# A helical minibinder on a bacterial DUF721 domain

The surface covered by the binder was a largely helical stretch near the N-terminus of a bacterial DUF721 domain-containing protein. Leucines, isoleucines and a tyrosine lay exposed there among charged side chains. All structures and binding effects described here were computed, and none was measured.

Target sequence: MKQLGEIIRATLKELGIEKPIQQYEALVVWPKVAGEKIAAVTEPRHIINGKLFIKVHNAAWRNELIFHRSELIRKMNQQIGRTVVREIILI

Starting binder, 93 residues: SEELYERLLREFYEEHPEFKEIIGRNYRRMITSGPNSEENRKFAEAFILAVNGDDEGGDAALQEVFDDEELDALETALKALKKKKKEYEKLQQ

Backbone model:
Amino acid sequence: MKQLGEIIRATLKELGIEKPIQQYEALVVWPKVAGEKIAAVTEPRHIINGKLFIKVHNAAWRNELIFHRSELIRKMNQQIGRTVVREIILI
Amino acid sequence: SEELYERLLREFYEEHPEFKEIIGRNYRRMITSGPNSEENRKFAEAFILAVNGDDEGGDAALQEVFDDEELDALETALKALKKKKKEYEKLQQ
């Protein structure tokens, strides 16, 4: 259907959920930005007001990721094309 | 014109309330179930393409994520909208 995407976009605007979907993009792109090793031991949980909550299943990687948060934030926003992520919270 | 387009959309949503209902229902499921389901991730990617204005990529992705009944309802409503749009365009000539 050629026009489905156009009307869906209009409907998302009508429902007022464009911004939540744009922030949700951070959760979707996390595995690509973090890479295979980090993605295998992490789980993106949610994003609230620019705070991206990432569950880390491996204690060694949790300690390692603390030092990479600024780089990951930069890469996330570069991938998205907008400044969506302001902080990464490791849980 | 933008006025005609806005009137068409308003009438469309009034005549086909299932359009917003199907979209809203799937958005709520996506948010509630979280990003770790492959199905919800596919919905999110499709909605992201649509929000970002990639209409052609969004069209293809969206057609793959709705179930058959939902897609049939959405396509039927869109056919009605397309017909009404043509009628409005004829009246403007």

In the starting design, binder helix 2 lay along the target from Ile7 to Tyr24, and helix 3 met target Ile21 and its neighbors. Binder helices 4 and 5 covered the target's N-terminal end. A script chose the replacements, and each mutant was built on and compared with the current lead, the best design up to that point. Headings name binder residues.

## Tyr13 to Arg and Leu62 to Met

Predicted binding was far weaker for this mutant, and the starting design remained the lead. Tyr13, in helix 1, had hydrogen-bonded to target Thr11 and lain against target Glu14, while Leu62, in helix 4, had touched target Leu4 and Ile8. Both new side chains were more flexible, but the model found no reliable placement from which to judge either.

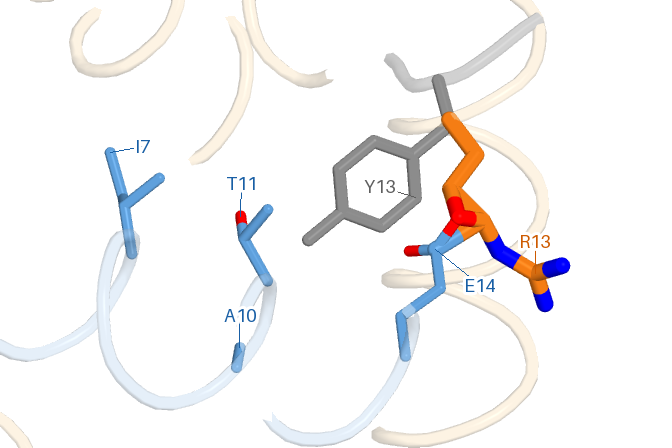
Binder Tyr13 to Arg near target Thr11 and Glu14, with the old side chain gray, the new one orange and target residues blue. Dashes in these pictures mark polar contacts in a single prediction; some don't hold up in repeat predictions, and the text doesn't count them.

## Glu45 to Phe and Asp59 to Glu

Computed binding went down steeply, and the pair was dropped. Glu45, in helix 3, had rested on target Val28, and Asp59, in helix 4, had hydrogen-bonded to the backbone of target Gly5. Such a bond can be sensitive to side-chain length, although the mutant's position was too uncertain to confirm this.

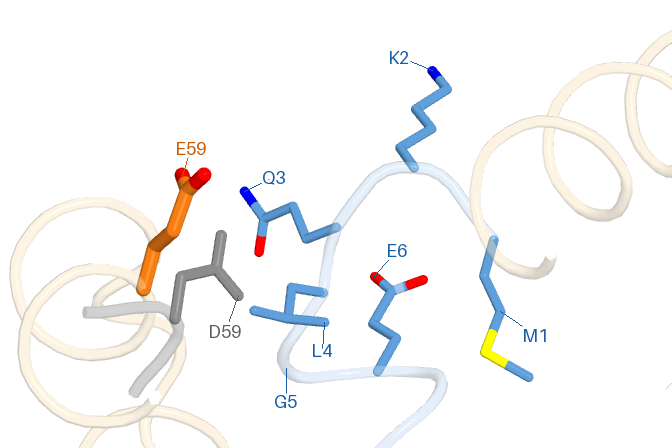
Binder Asp59 to Glu beside target Met1 through Glu6.

## Ala50 to Ile, Asn52 to Lys and Gln63 to Arg

Predicted binding was stronger, and this mutant became the current lead. In helix 3, Ala50 had only grazed the target, whereas the larger Ile50 settled against target Ile8 and Arg9. Lys52 exchanged the asparagine's hydrogen bond to target Arg82 for a salt bridge with target Glu25 and a bond to the backbone of target Ile80. In helix 4, position 63 moved from target Met1 to Leu4. Fuller packing and complementary charge plausibly helped, though the three contributions could not be separated.

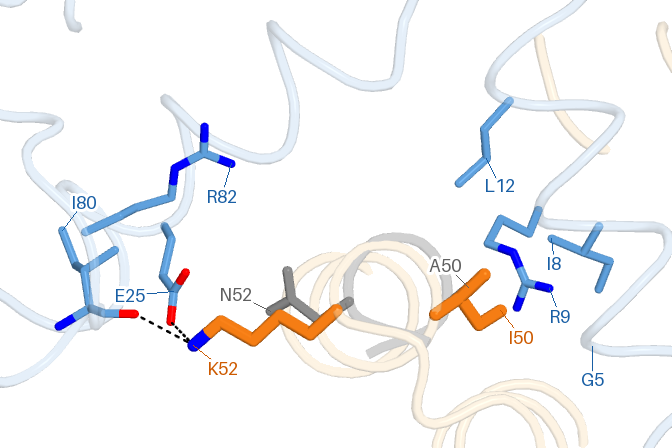
Binder Ala50 to Ile and Asn52 to Lys, with target Ile8, Arg9, Glu25, Ile80 and Arg82.

## Tyr5 to Ala and Tyr13 to Trp

The score was essentially unchanged, so the lead stood. Tyr5, in helix 1, had only brushed target Ala10, and alanine had little to lose. Trp13 kept a hydrogen bond to target Thr11 and covered target Ala10, Thr11 and Glu14, suggesting that another aromatic donor could serve for tyrosine.

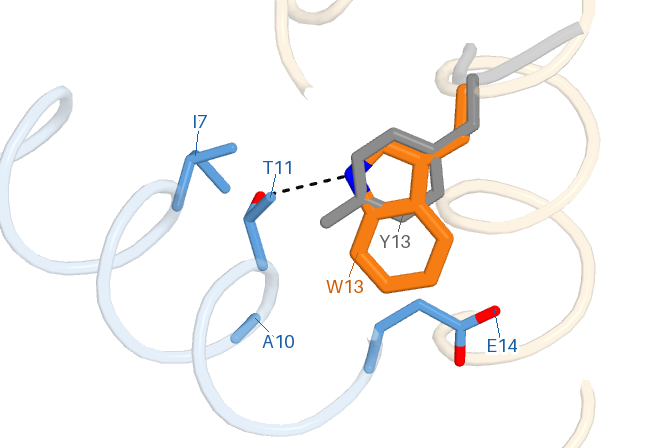
Binder Tyr13 to Trp beside target Ile7, Ala10, Thr11 and Glu14.

## Tyr13 to Pro and Lys20 to Asn

This mutant was much less likely to bind, by the model, and was discarded. Pro13 still touched target Thr11 and Glu14 but could not donate a hydrogen bond, and proline may also have strained the helix. In helix 2, the short Asn20 lost the lysine's salt bridge to target Glu14 and its contact with target Leu15.

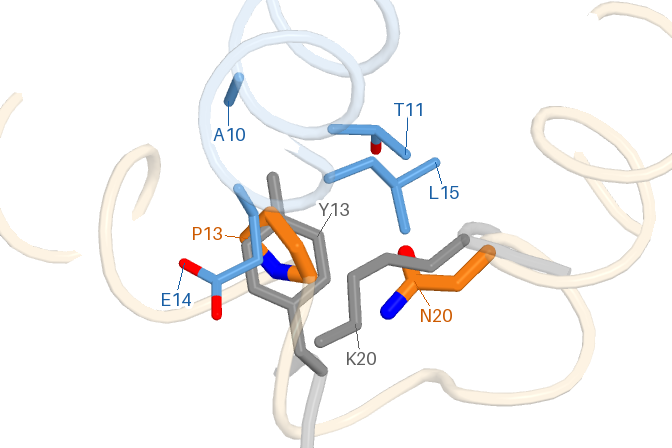
Binder Tyr13 to Pro and Lys20 to Asn near target Thr11, Glu14 and Leu15, with the old binder laid onto the new pose.

## Asn40 to Gly and Ala61 to Ile

Computed binding went up, making this mutant the current lead. Neither position, in helices 3 and 4 respectively, touched the target steadily before or after. Elsewhere, binder Ile23 reached target Leu12 and binder Asn36 bonded to the backbone of target Pro44, while some other contacts faded. A small adjustment of the fold was possible, but the contacts did not directly explain the gain.

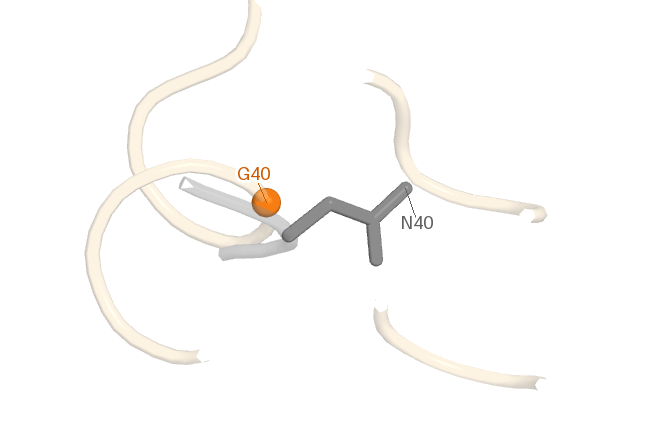
Binder Asn40 to Gly, with no target residue close enough to be drawn.

## Ile31 to Phe, Ile48 to Thr and Asp59 to Gly

The mutant was inferior by the score and was not kept. Phe31, in helix 2, still met target Tyr24, and Thr48, in helix 3, still met target Glu25. Position 59 was by now marginal with either residue. Binder Leu62 and Leu74 lost hold of target Leu4, perhaps because glycine loosened helix 4.

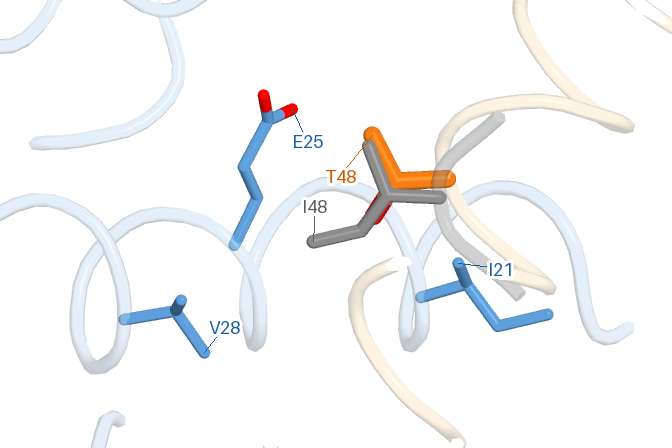
Binder Ile48 to Thr near target Ile21, Glu25 and Val28.

## Asp55 to Glu, Asp68 to Glu and Leu78 to Met

Predicted binding held level, and the lead was retained. Loop residue 55 left target Lys2 and formed a salt bridge with target Arg9, but also approached the like-charged target Glu6, which may have offset the benefit. In helix 5, Met78 added target Ile7 to the leucine's contacts with target Gln3 and Leu4. Position 68 stayed clear of the interface.

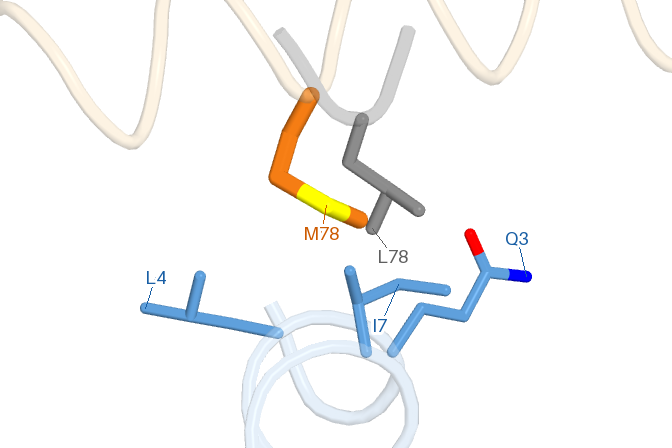
Binder Leu78 to Met with target Gln3, Leu4 and Ile7.

## Leu49 to Lys and Leu78 to Met

By the model, this mutant was about as likely to bind as the current lead, which stayed in place. Position 49, in helix 3, made no lasting target contact with either side chain. Met78 lay on target Leu4 and Ile7, so methionine appeared to be an adequate nonpolar substitute for leucine.

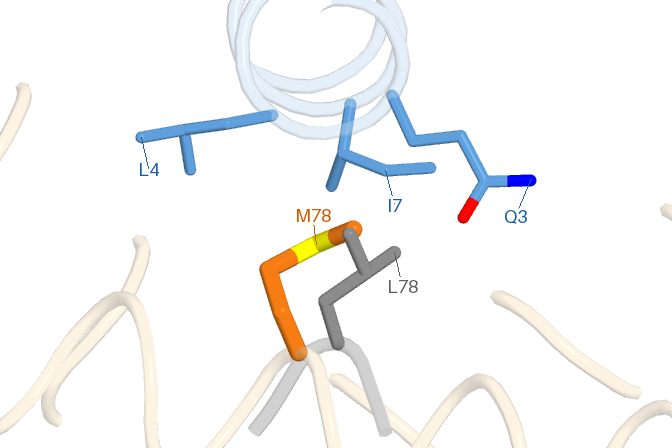
Binder Leu78 to Met beside target Gln3, Leu4 and Ile7.

## Gly24 to Met, Tyr27 to Glu and Gly53 to Leu

Computed binding went down, and the mutant was set aside. Met24, in helix 2, reached target Leu15, and the loop residue Leu53 reached target Arg9, where the glycines had made only glancing contact. Glu27 stayed on target Ile17 and Ile21, but brought a charge to the greasy patch that the tyrosine ring had covered. That mismatch, or the loss of glycine's backbone freedom, may have outweighed the new packing.

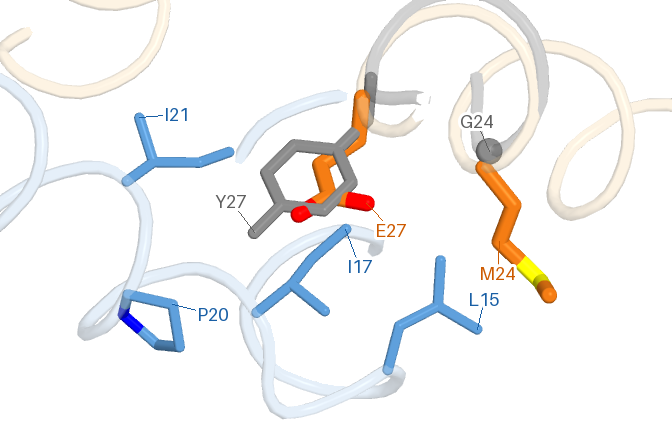
Binder Tyr27 to Glu and Gly24 to Met, with target Leu15, Ile17, Pro20 and Ile21.

## Pro35 to Ile, Lys52 to Arg and Glu75 to Asn

Predicted binding was neither stronger nor weaker, and the lead did not change. The loop residue Ile35 kept the proline's contacts with target Tyr24 and Leu27 and added target Val28. Arg52 preserved the salt bridge to target Glu25, as suited another long cation. Asn75, in helix 5, largely withdrew from target Leu4 at no evident cost.

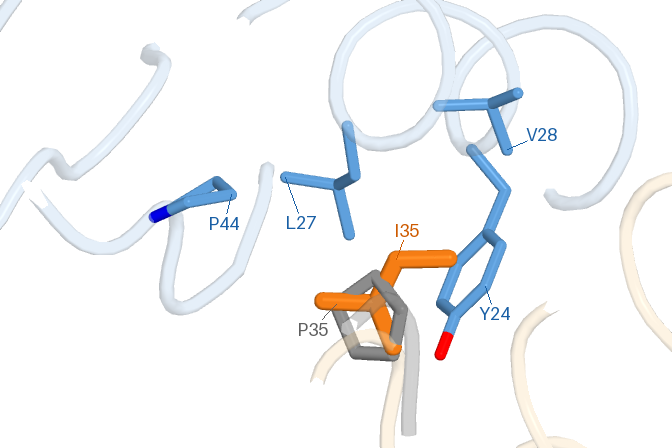
Binder Pro35 to Ile near target Tyr24, Leu27, Val28 and Pro44.

## Tyr13 to Asn, Lys20 to Ala and Lys52 to Leu

By the score this mutant was greatly inferior, and it went no further. Asn13 no longer held target Thr11 or Glu14, and Ala20 touched only target Leu15. Leu52 rested on target Arg82 but could not pair with target Glu25. Polar anchors thus disappeared from both ends of the site, and their combined loss probably mattered.

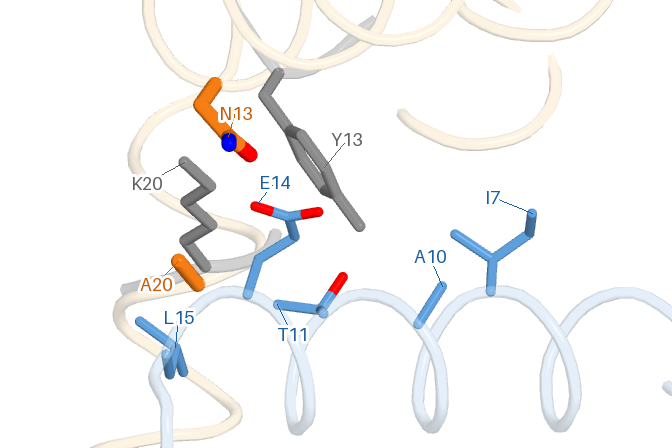
Binder Lys20 to Ala and Tyr13 to Asn, with target Thr11, Glu14 and Leu15.

## Asp55 to Glu, Glu75 to Leu and Lys82 to Tyr

Predicted binding fell sharply, leaving the lead as it was. The model could not settle on a bound arrangement. Because Glu55 had been tolerated earlier, suspicion rested more on helix 5, where Glu75 had touched target Leu4 and Lys82 had hydrogen-bonded to target Gln3.

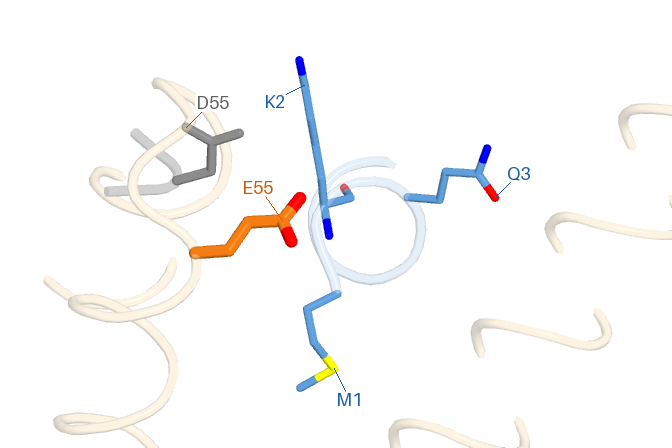
Binder Asp55 to Glu near target Met1, Lys2 and Gln3, with the mutant laid onto the earlier design's pose.

## Tyr13 to His and Ile50 to Met

Computed binding stayed about the same, and neither replacement was adopted. His13, another aromatic donor, reproduced the tyrosine's contacts with target Thr11 and Glu14. Met50 still covered target Ile8. Binder Lys20 lost its salt bridge to target Glu14, which suggested that this ion pair was not essential by itself.

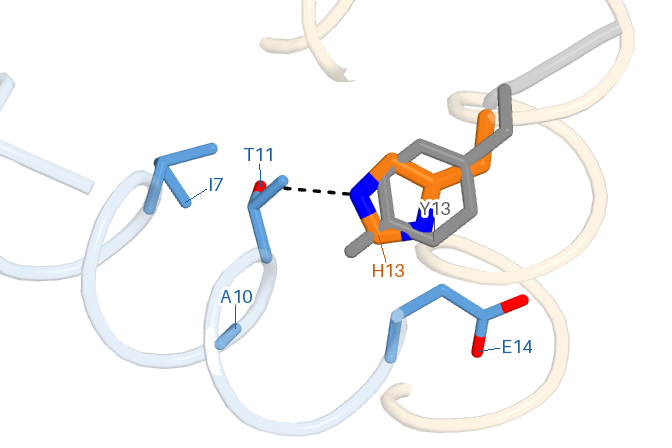
Binder Tyr13 to His beside target Ile7, Ala10, Thr11 and Glu14.

## Phe19 to His, Tyr27 to Gln and Leu78 to Phe

The model rated this mutant far less likely to bind, and it was abandoned. No dependable complex emerged. Phe19, in helix 2, had spanned target Leu4, Ile7, Ile8 and Thr11, and Tyr27 had covered target Ile17 and Ile21. More polar side chains presumably suited these surfaces poorly, and Phe78 may have crowded target Leu4.

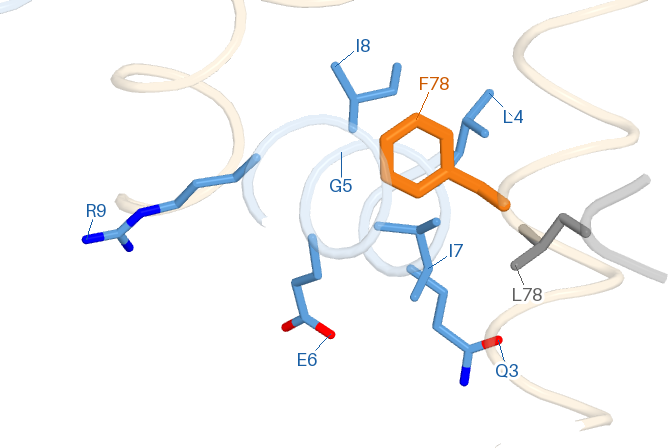
Binder Leu78 to Phe near target Gln3, Leu4 and Ile7, with the mutant laid onto the earlier design's pose.

## Ile23 to Tyr and Glu75 to Trp

A large drop in computed binding ruled out this pair. Ile23, in helix 2, had nestled among target Ile8, Thr11, Leu12 and Leu15, and Glu75 had bordered target Leu4. Either large ring might have lacked room, but the modelled complex was too uncertain to reveal a clash.

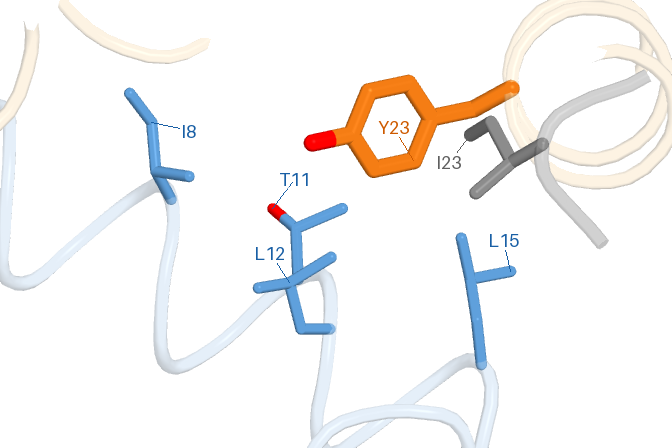
Binder Ile23 to Tyr among target Ile8, Thr11, Leu12 and Leu15.

## Tyr13 to Val, Lys52 to Arg and Leu78 to Tyr

Predicted binding was weaker, so the current lead was kept. Val13 touched target Ala10, Thr11 and Glu14 but offered no hydrogen bond. Arg52, tolerated earlier, kept its salt bridge to target Glu25, although it now neared the like-charged target Arg82. Tyr78 reached target Ile7 while binder Phe19 lost target Leu4 and Ile8, hinting that the larger ring disturbed nearby packing.

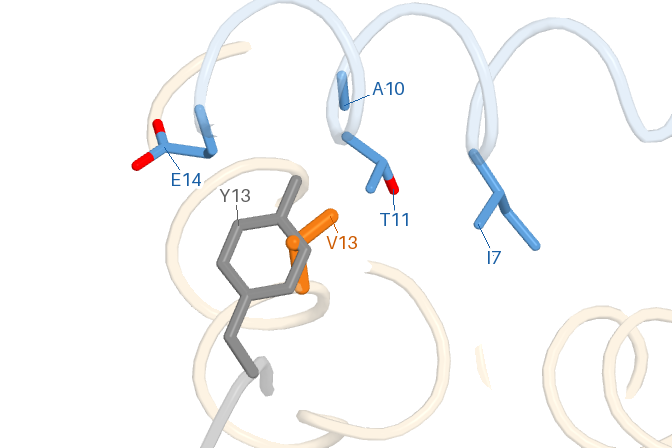
Binder Tyr13 to Val beside target Ile7, Ala10, Thr11 and Glu14.

## Phe19 to Met, Ile50 to Pro and Gly53 to Ala

This mutant was far inferior by the score and was rejected. Of the patch that phenylalanine had covered, Met19 retained only target Ile7. Pro50 kept target Ile8 but lost target Arg9, and Ala53 made no steady contact. Neighboring binder Val51 came away from target Glu18, Ile21 and Gln22, consistent with proline distorting helix 3.

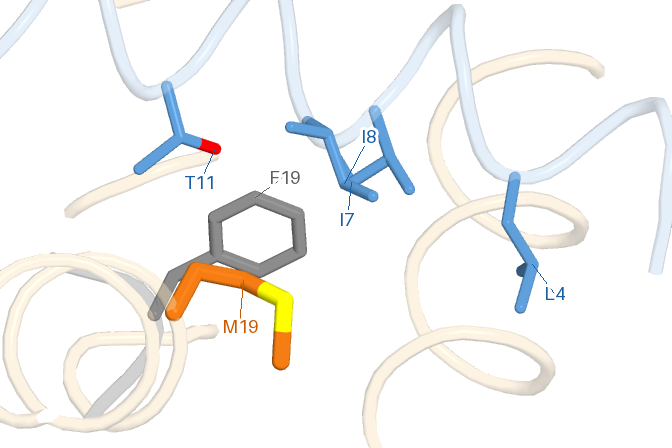
Binder Phe19 to Met with target Leu4, Ile7, Ile8 and Thr11.

## The final design

The best design overall carried Ala50 to Ile, Asn52 to Lys and Gln63 to Arg, together with Asn40 to Gly and Ala61 to Ile. Its predicted binding was stronger than that of the start, and its interface was modelled with confidence.

Final sequence: SEELYERLLREFYEEHPEFKEIIGRNYRRMITSGPNSEEGRKFAEAFILIVKGDDEGGDAILREVFDDEELDALETALKALKKKKKEYEKLQQ

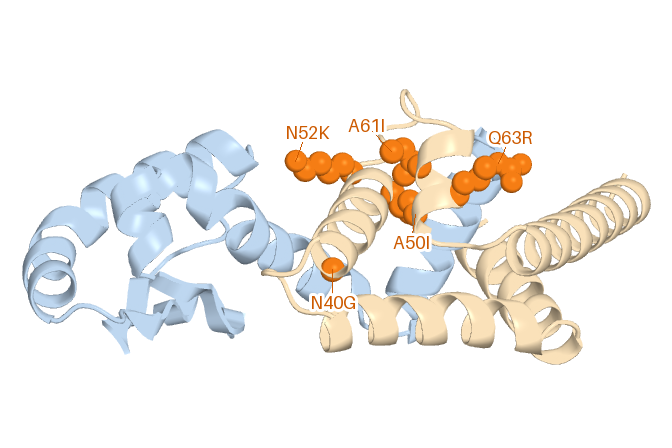
The final complex, with the target pale blue, the binder pale orange and side chains that differ from the start as orange spheres.

## What the predictions favored on this target

The predictions favored close nonpolar cover of the target's helical face, although every mutant combined replacements and single-position preferences remained inferences. Binder Phe19, Ile23 and Ile50 covered target Ile7, Ile8, Leu12 and Leu15 between them. Binder Tyr27, Phe47 and Val51 met target Ile21, while binder Met30, Ile31 and Pro35 gathered around target Tyr24. Near target Leu4, leucine or methionine served at binder position 78.

Among the polar contacts, the model preferred an aromatic hydrogen-bond donor at binder position 13 (Tyr, Trp or His) facing target Thr11. It also favored a long cation at position 52 facing target Glu25. The best design kept binder Lys20 against target Glu14 and Leu15, and binder Lys82 on target Gln3.

The changes to avoid, by these predictions, were more polar side chains at binder positions 19 and 27, large rings at 23, 75 and 78, and prolines within the contacting helices. Added contacts alone often brought no computed gain.